# A nanobody against a CRISPR-associated endoribonuclease, edit by edit

The target is a CRISPR-associated endoribonuclease from Bacteroidota, possibly one domain of it. The binder is a nanobody of 119 residues.

Target sequence: MRFKVTFNINAGGKLLPFNYQYYISAWIYKVIGSADKDFADFLHNEGFRDGNKKFKLFNFSPLNFGKPRILKEKGLFEIYSTHLTLHLSFLLSDAAEVFIIGLFKYQEAYIGDSVNGLDLKVTQIERLPDIELSETMYYRTLSPVVLSYQYPGWTYASYLSPKDEKYTRLLYNHFMNKYLAVPNASPLPDSFPFRFKLTGTPRSKLATIKQGTPEQSKIRGYLFDFELTAPYEIHNLMLSCGAGEKNSVGFGWVEVYNHPDISAR

Starting binder sequence: QVKLEESGGGLVQAGRSLRLSCAASEHMRNFLKVGWFRQAPGKERESVAVIKNGSGDTSYADSVKGRFTISRDNAKKTLYLQMNSLKPEDTAVYYCAAKSFPSLLRDSWGQGTQVTVSS

Here is the predicted structure of the unmutated complex.
């Protein structure tokens, strides 16, 4: 289930930290927890498992606040818009229902740190129409896609570029691992077409996660346009809970992007 | 289908200890909650000890606090109940249970294991 949330700025500050996605994630868990604390705690600390791999099975877009002034040296956006929007998606209907119930109980949102942030009020939530799927789809990433690999014998992961020769295989493996964590998922065929093709030049983005906590770290993701050939179930998985890793903190939000002249590229 | 199988029940003298085990077909952390329930003859089934997997919080019935300890080993797919200082009042069939989301229909109960505490 995919939703569009509309906010108004209540009052006060209009400065938003560049790394605001973590604060949106914290707000989503707070909304869920207002309806069902046990579910919020489970989703935050455990998630849906395939062995040692854990998935939250939800994702959200960048916050849409129009054209800001960029205070680059301070790492802040200055927001002029009075209406902001966010897209979010849940693979499981139970998770979506808990979020909606929580939103009826708790419409306030603070998105920011102790110094800078936005005091927001939710004024509207709307369910978005289902996306018509085909075997081959064209997408644009709106938030960076993170895909990591730990080479044998190394103590840290590397973050893969979509230009890497291993990218298609590791992306395939990531989708299979995520799909296997979906409760009661229908079996995939033993064999199916899987193709990944860049349709534009990727851009690297460095991001800080869990900023201001002992678990703070930096990760690298990529923004790109791409063609994906895959089963309906994999397209739906990606559109419902994101591409790549860290979807619950806003990474890997993709949208359908139809190029009118794709063959000229 | 999730399968739960209890073991470790039996006859024991009051004041002694017993450890129950529950073997599962999947990791105990895959559920919202896991726990132990008991049913004495002529009584309704009651909660004994529960782990909330999200928070890690445990809860106990007042009648067993300080005497019973719930734990889990995810690698072994096993839930435990350590029962110390057993009383005749602890005589019951003990059930392992795992609770999921309503839409997943994965709530599971074991067949139960008899615990009998003699005076």
């Amino acid at each position: 289930m995919r939703f569009k949330v509309t906010f108004n700025i209540n009052a006060g500050g209009k400065l938003l930290p560049f790394n605001y996605q973590y604060y949106i994630s914290a707000w989503i868990y707070k909304v869920i927890g207002s309806a069902d604390k046990d579910f919020a705690d489970f989703l935050h600390n455990e998630g849906f498992r395939d062995g040692n791999k854990k998935f939250k099975l939800f994702n959200f877009s960048p916050l849409n606040f129009g054209k800001p002034r960029i205070l680059k040296e301070k790492g802040l956006f200055e927001i002029y818009s009075t209406h902001l929007t966010l897209h979010l998606s849940f693979l499981l209907s139970d998770a979506a229902e808990v979020f909606i119930i929580g939103l009826f109980k708790y419409q306030e949102a603070y998105i920011g740190d102790s110094v800078n942030g936005l005091d927001l009020k939710v004024t509207q939530i709307e369910r978005l129409p289902d996306i018509e799927l085909s075997e081959t789809m064209y997408y644009r990433t709106l938030s960076p896609v993170v895909l990591s690999y730990q080479y044998p014998g190394w103590t840290y992961a590397s973050y893969l570029s979509p230009k890497d020769e291993k990218y298609t295989r590791l992306l395939y493996n990531h989708f299979m691992n995520k799909y296997l964590a979906v409760p009661n998922a229908s079996p995939l065929p033993d064999s199916f077409p899987f193709r990944f093709k860049l349709t534009g030049t990727p851009r690297s983005k460095l991001a800080t996660i869990k900023q201001g906590t002992p678990e703070q770290s930096k990760i690298r993701g990529y923004l790109f346009d791409f063609e994906l050939t895959a089963p309906y179930e994999i397209h739906n998985l990606m559109l419902s809970c994101g591409a790549g890793e860290k979807n619950s903190v806003g990474f890997g939000w993709v949208e359908v992007y139809n190029h009118p002249d794709i063959s000229a590229r | 289908q999730v399968k739960l199988e209890e073991s470790g029940g039996g006859l024991v003298q009051a004041g002694r200890s017993l450890r129950l085990s529950c073997a599962a077909s999947e990791h105990m952390r895959n559920f919202l909650k896991v726990g132990w329930f008991r049913q004495a003859p002529g009584k309704e089934r009651e909660s004994v000890a529960v782990i909330k997997n999200g928070s890690g919080d445990t809860s106990y019935a007042d009648s067993v606090k300080g005497r019973f300890t719930i734990s889990r080993d995810n690698a072994k797919k096993t839930l435990y109940l350590q029962m110390n200082s057993l009383k005749p009042e602890d005589t019951a069939v003990y059930y392992c249970a795992a609770k999921s989301f309503p839409s997943l229909l994965r709530d599971s109960w074991g067949q139960g294991t008899q615990v009998t505490v003699s005076s």

Numbering runs straight along each chain as shown, not by an antibody scheme. Everything here, structures and outcomes alike, was computed by a model; nothing was measured at the bench.

Let's look at the site first. On the target, one helix offered D38, F39, F42 and E46, with F48 on a nearby strand. A second helix contributed D94, and a loop brought in P183 and N184. So the surface mixed greasy rings with acidic groups.

The starting binder met it with all three of its loops. In CDR1, R29 formed a salt bridge with target E46 but sat near target R49, a like charge. L32 rested on F42, and K33 paired with D38. In CDR2, K52 also paired with D38, the backbone of G54 hydrogen-bonded to N45, and S55 leaned on D41. In CDR3, F101 sat among F39, F42 and F48, S103 hydrogen-bonded to D94, and L104 packed against P183, its backbone hydrogen-bonded to N184.

Each round edited the best design so far, which I'll call the reference.

## Round 1: L32Y/G54S/F101T

This round changed one residue in each loop. In the reference, L32 touched target F42, the backbone of G54 bonded to N45, and F101 filled the space between F39, F42 and F48.

Variant L32Y/G54S/F101T behaved as a compromised binder in the prediction, so the starting design remained the reference. The model gave no placement of the variant that could be trusted, so there are no new contacts to read. One plausible contributor is F101T, which swaps a large aromatic ring for a small polar side chain beside three phenylalanines. With three edits made together, though, the blame can't be assigned.

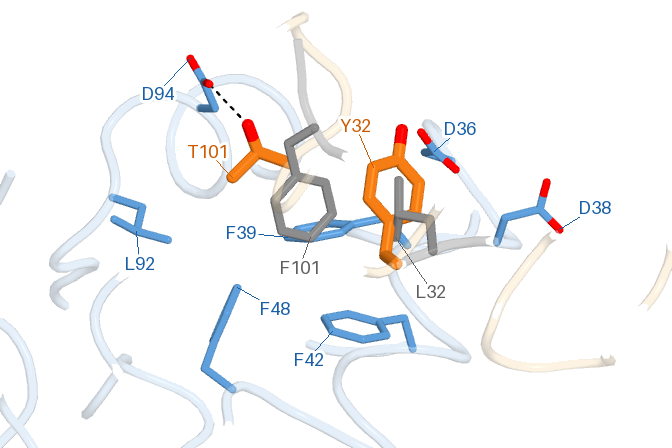
Close-up of L32Y and F101T, with the old side chains in gray, the new ones in orange and target residues, including F39, F42 and F48, in blue. Only one of the repeated predictions is pictured each time, with dashes for its possible hydrogen bonds; some don't hold up in repeat predictions, and the text doesn't count them.

## Round 2: D107W

Here there was a single edit, late in CDR3. D107 had no steady contact with the target.

In this model, D107W rendered the binder stickier toward the target, and it became the new reference. Yet W107 didn't touch the target either. What changed was the pose. Binder E26 now hydrogen-bonded to N184, while L104 packed on F39 and its backbone bonded to D94. In exchange, R29 lost its salt bridge with E46 and moved away from R49, and G54 lost its bond to N45. The benefit may have come through this shift, but the contacts don't show how the tryptophan caused it.

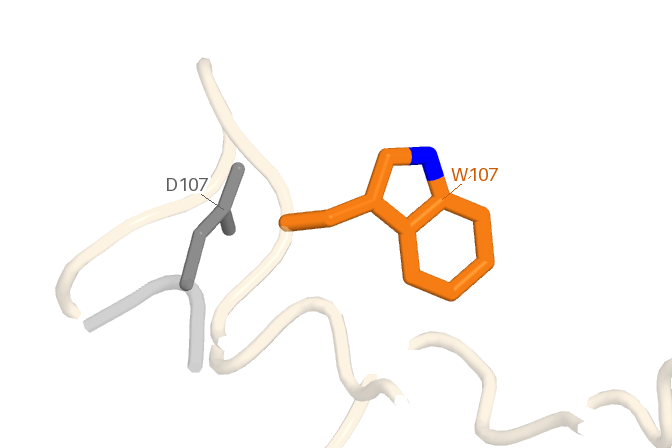
Close-up of D107W, with the old binder laid onto the new pose and no target residue close enough to be drawn.

## Round 3: R29K/N30D/P102L

Two of these edits sat in CDR1 and one in CDR3. After the shift, R29 had no steady contact. N30 hydrogen-bonded to target N184, and P102 only grazed D94 and N184.

With R29K/N30D/P102L applied, binding was predicted to go up, and by a large margin. The triple variant became the reference. K29 still had no steady contact, D30 now packed on P183, and L102 settled firmly against N184. The hydrogen bonds from E26 to N184 and from the S103 backbone to D94 were lost. Leucine's longer side chain probably gave position 102 more to pack with, but the round doesn't separate the three edits.

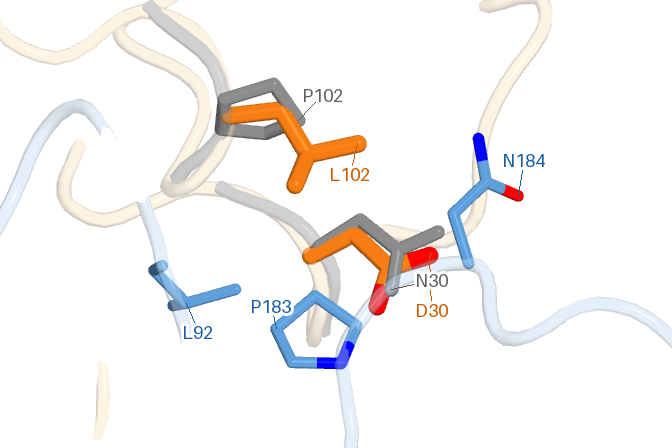
Close-up of N30D and P102L, with target residues L92, P183 and N184 drawn.

## Round 4: F101Q

This was a single edit at the tip of CDR3. F101 now packed against four target residues: F39, F42, F48 and P183.

Next to the reference, the F101Q variant was predicted to bind the target far worse, and F101 stayed. No reliable pose came back, so Q101 can't be placed. Because nothing else changed, the loss does belong to this position. The likely reason is that glutamine is polar and has no ring, a poor replacement in such greasy surroundings.

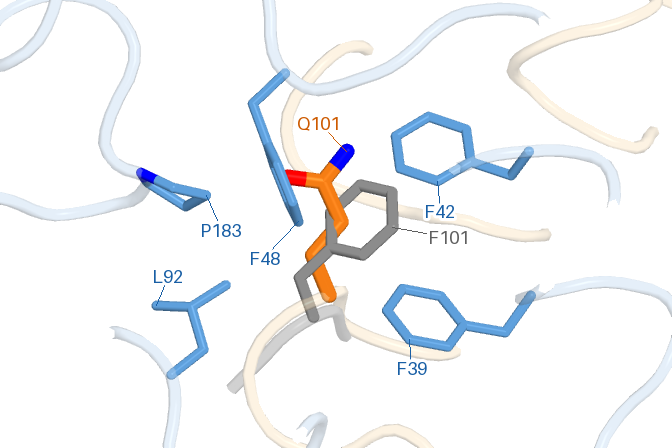
Close-up of F101Q, with target residues F39, F42, F48, L92 and P183 drawn.

## Round 5: V34I

V34, at the end of CDR1, had no steady contact with the target. The edit added just one carbon to its side chain.

When V34I was introduced into the reference, predicted binding was left essentially unchanged, and the reference kept V34. I34 made no steady contact either. A small greasy-for-greasy swap away from the target would be expected to matter little.

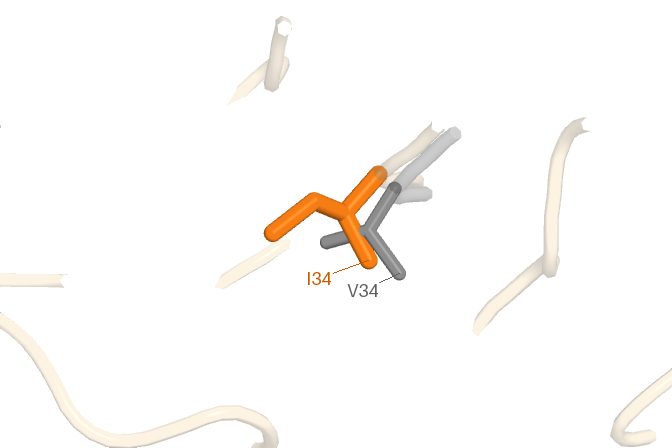
Close-up of V34I, with no target residue close enough to be drawn.

## Round 6: L32I/L102A/S103T

L32 now packed on target D38, F39 and F42. L102 packed on N184, and its neighbor S103 came only loosely near D94.

Variant L32I/L102A/S103T behaved as a badly compromised binder in the prediction, and the reference held. Again the model offered no dependable pose. L102A may have hurt by cutting a leucine down to a stub, but the other two edits could share the loss.

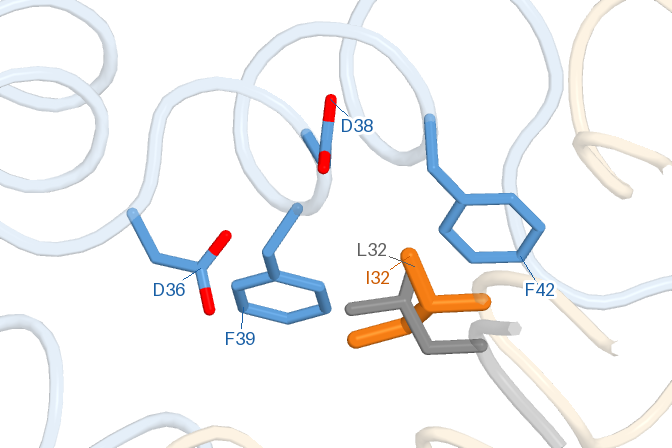
Close-up of L32I, with target residues D36, D38, F39 and F42 drawn.

## Round 7: D30N/L32I/L102P

L32I came back, now with D30N and L102P. The old residues packed on P183 (D30), on D38, F39 and F42 (L32), and on N184 (L102).

In this model, D30N/L32I/L102P rendered the binder much less sticky toward the target, and the reference stayed. I32 kept all three of leucine's contacts. N30 only skimmed F42 and R49, and P102 had just a glancing touch on D94 and N184. Elsewhere, K29 came near R49, a like charge, and F101 exchanged F42 for L92, while the G54 backbone regained its bond to N45. Weaker packing by proline at 102 may be part of the story, though the edits weren't tested apart here.

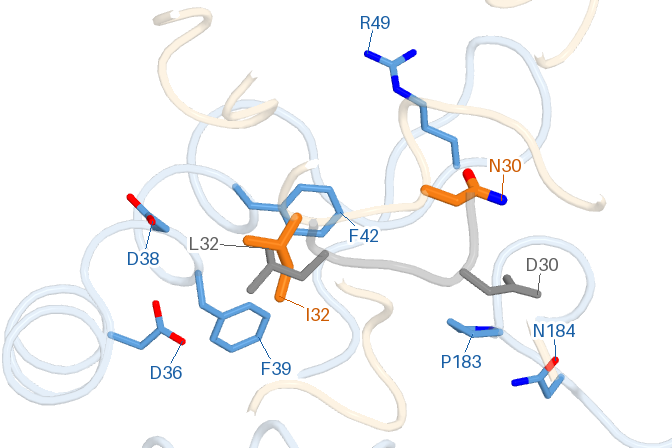
Close-up of D30N and L32I, with target residues including D38, F39, F42, P183 and N184 drawn.

## Round 8: E26K/K33G/S55N

K33 held a salt bridge with target D38. E26 and S55 were marginal, lightly touching N184 and E46 respectively.

With E26K/K33G/S55N applied, binding was predicted to go down sharply, so the reference was kept. K26 and N55 stayed as marginal as the residues they replaced. G33 touched nothing steadily, and K99 picked up a salt bridge with D36. The likeliest reason is the lost positive charge opposite D38, which the new bridge evidently didn't offset. Still, this was a three-edit round.

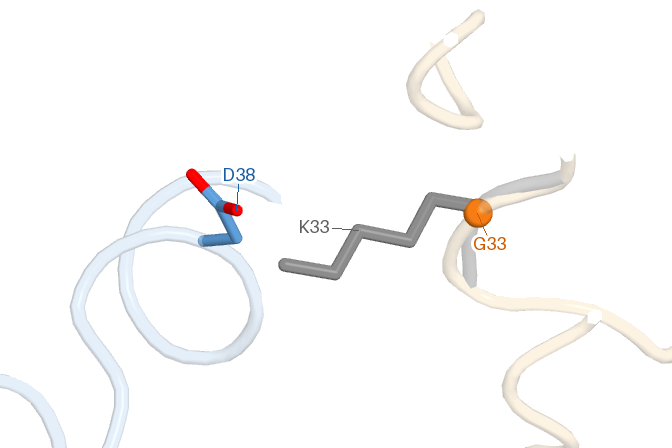
Close-up of K33G, with target residue D38 drawn.

## Round 9: L105F

L105, in CDR3, packed on target E97 and I101, on the second helix.

Next to the reference, the L105F variant was predicted to bind the target about equally well, and L105 was retained. The larger F105 reached D94 and V98 as well as E97 and I101. So this round gained contacts without any predicted gain in binding, and the contacts alone don't say why.

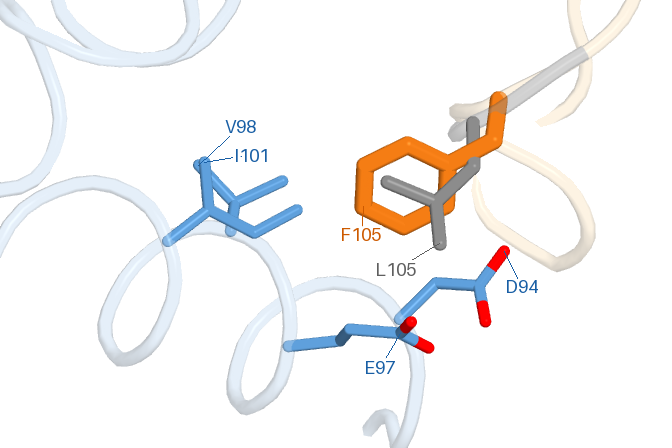
Close-up of L105F, with target residues D94, E97, V98 and I101 drawn.

## Round 10: D30N/S103G/L104I

D30 packed on P183, and S103 lay loosely near D94. L104 did more: its side chain packed on F39, D94 and V98, and its backbone hydrogen-bonded to D94.

When D30N/S103G/L104I was introduced into the reference, predicted binding was greatly weakened, and the reference stood. N30 hydrogen-bonded to N184, and the backbone of G103 now bonded to D94. I104 kept its packing but lost its own backbone bond. L105 added V98, while K52 no longer packed on D38. That lost bond at 104 may have contributed, but these modest changes don't fully explain so large a drop.

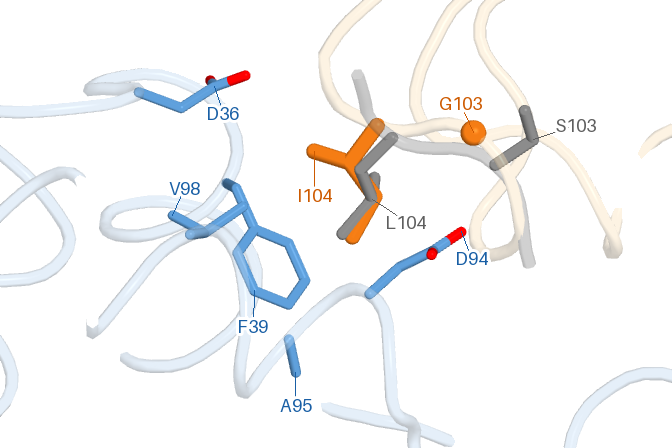
Close-up of S103G and L104I, with target residues D36, F39, D94, A95 and V98 drawn.

## Round 11: V34I/N53T/R106K

V34I returned with two partners. V34 and R106 had no steady contact, while N53, in CDR2, packed on target F42.

Variant V34I/N53T/R106K behaved as an improved binder in the prediction and became the new reference. Oddly, none of the three new residues touched the target steadily, and K52 lost its packing on D38. The contacts don't explain the gain. V34I had been neutral alone in the earlier reference, so N53T, R106K or the combination seems the likelier source.

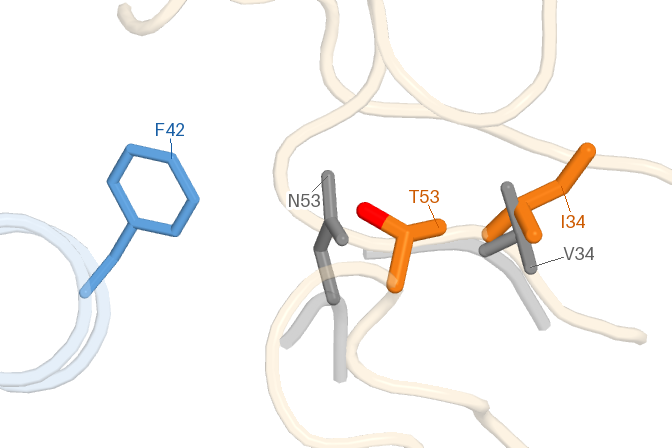
Close-up of V34I and N53T, with target residue F42 drawn.

## Round 12: D30N

This time D30N stood alone. D30 packed on target P183.

In this model, D30N rendered the binder no more or less sticky toward the target, and the reference kept D30. N30 hydrogen-bonded to N184, and so did E26. One modest contact seems to have been traded for others. It also suggests that D30N wasn't the main cause of the heavy losses in rounds 7 and 10, though the reference had changed since.

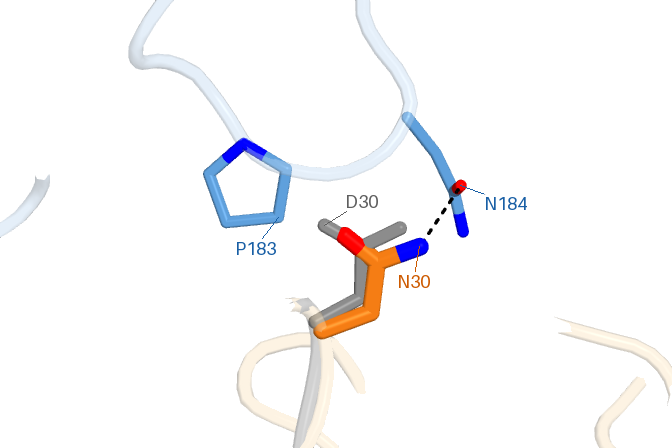
Close-up of D30N, with target residues P183 and N184 drawn.

## Round 13: D30L/K52A/F101V

D30 packed on P183, K52 held a salt bridge with D38, and F101 packed on F39, F42, F48 and P183.

With D30L/K52A/F101V applied, binding was predicted to fall steeply, and the reference was unchanged. L30 and A52 made no steady contact. V101 kept F42 and F48 but lost F39 and P183. K99 gained a salt bridge with D36, and L102 packed on P183. Losing both a charge and an aromatic ring probably hurt, in shares this round can't divide.

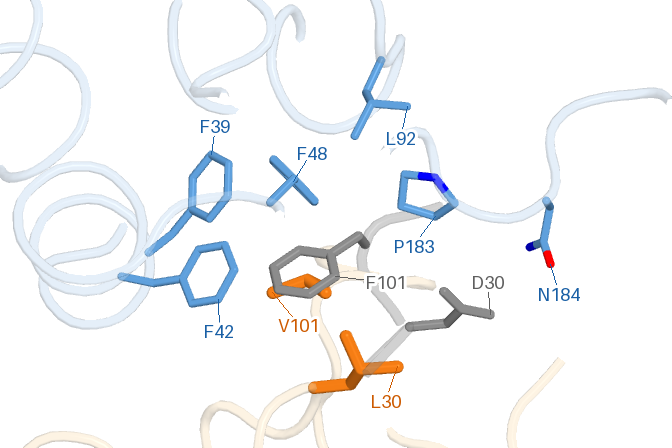
Close-up of D30L and F101V, with target residues including F39, F42, F48, P183 and N184 drawn.

## Round 14: K29F/L102V/L104P

K29 had only a faint contact with target L180. L102 packed on N184, and L104 kept its packing on F39, D94 and V98 along with its backbone bond to D94.

Next to the reference, the K29F/L102V/L104P variant was predicted to bind the target far worse, and it was not carried forward. There was no trustworthy pose to inspect. Proline at 104 is a reasonable suspect, since its ring restricts the backbone, but the edits weren't separated.

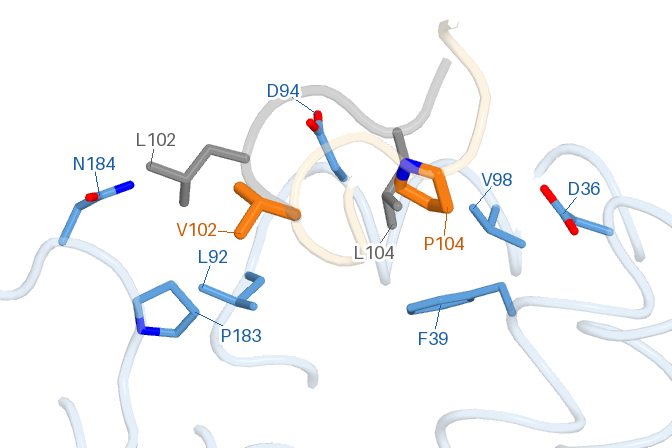
Close-up of L102V and L104P, with target residues including F39, D94, V98, P183 and N184 drawn.

## Where the design ended

The best design overall was the reference set in round 11. It carried R29K, N30D, V34I, N53T, P102L, R106K and D107W, and was predicted to bind far better than the start.

Final binder sequence: QVKLEESGGGLVQAGRSLRLSCAASEHMKDFLKIGWFRQAPGKERESVAVIKTGSGDTSYADSVKGRFTISRDNAKKTLYLQMNSLKPEDTAVYYCAAKSFLSLLKWSWGQGTQVTVSS

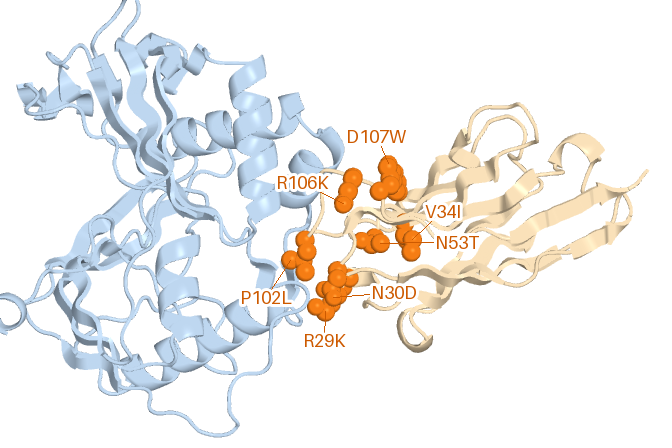
The whole final complex, target pale blue and binder pale orange, with the side chains that differ from the start as orange spheres.

## What this target wants from a binder

The clearest lesson is at binder position 101. The predictions favor phenylalanine there, among target F39, F42, F48 and P183. Glutamine alone was costly, and the rounds with threonine or valine also lost.

Around it, they favor leucine at 104, against F39, D94 and V98, and at 102, beside N184. Every round that replaced either leucine lost heavily, but always with other edits present. Leucine at 32 suits D38, F39 and F42; isoleucine kept those contacts, so its own cost is unclear. At 105, leucine and phenylalanine looked interchangeable.

Target D38 calls for positive charge. Lysines at 33 and 52 both supplied it, and the predictions advise against removing either, though neither loss was isolated. Position 30 tolerated aspartate or asparagine.

Finally, contact counts can mislead. D107W was predicted to help without touching the target, as was the V34I/N53T/R106K set, while L105F touched more and gained nothing. The predictions favor keeping the greasy CDR3 core and the lysines, avoiding small or polar replacements at 101, and testing edits singly wherever credit is still shared.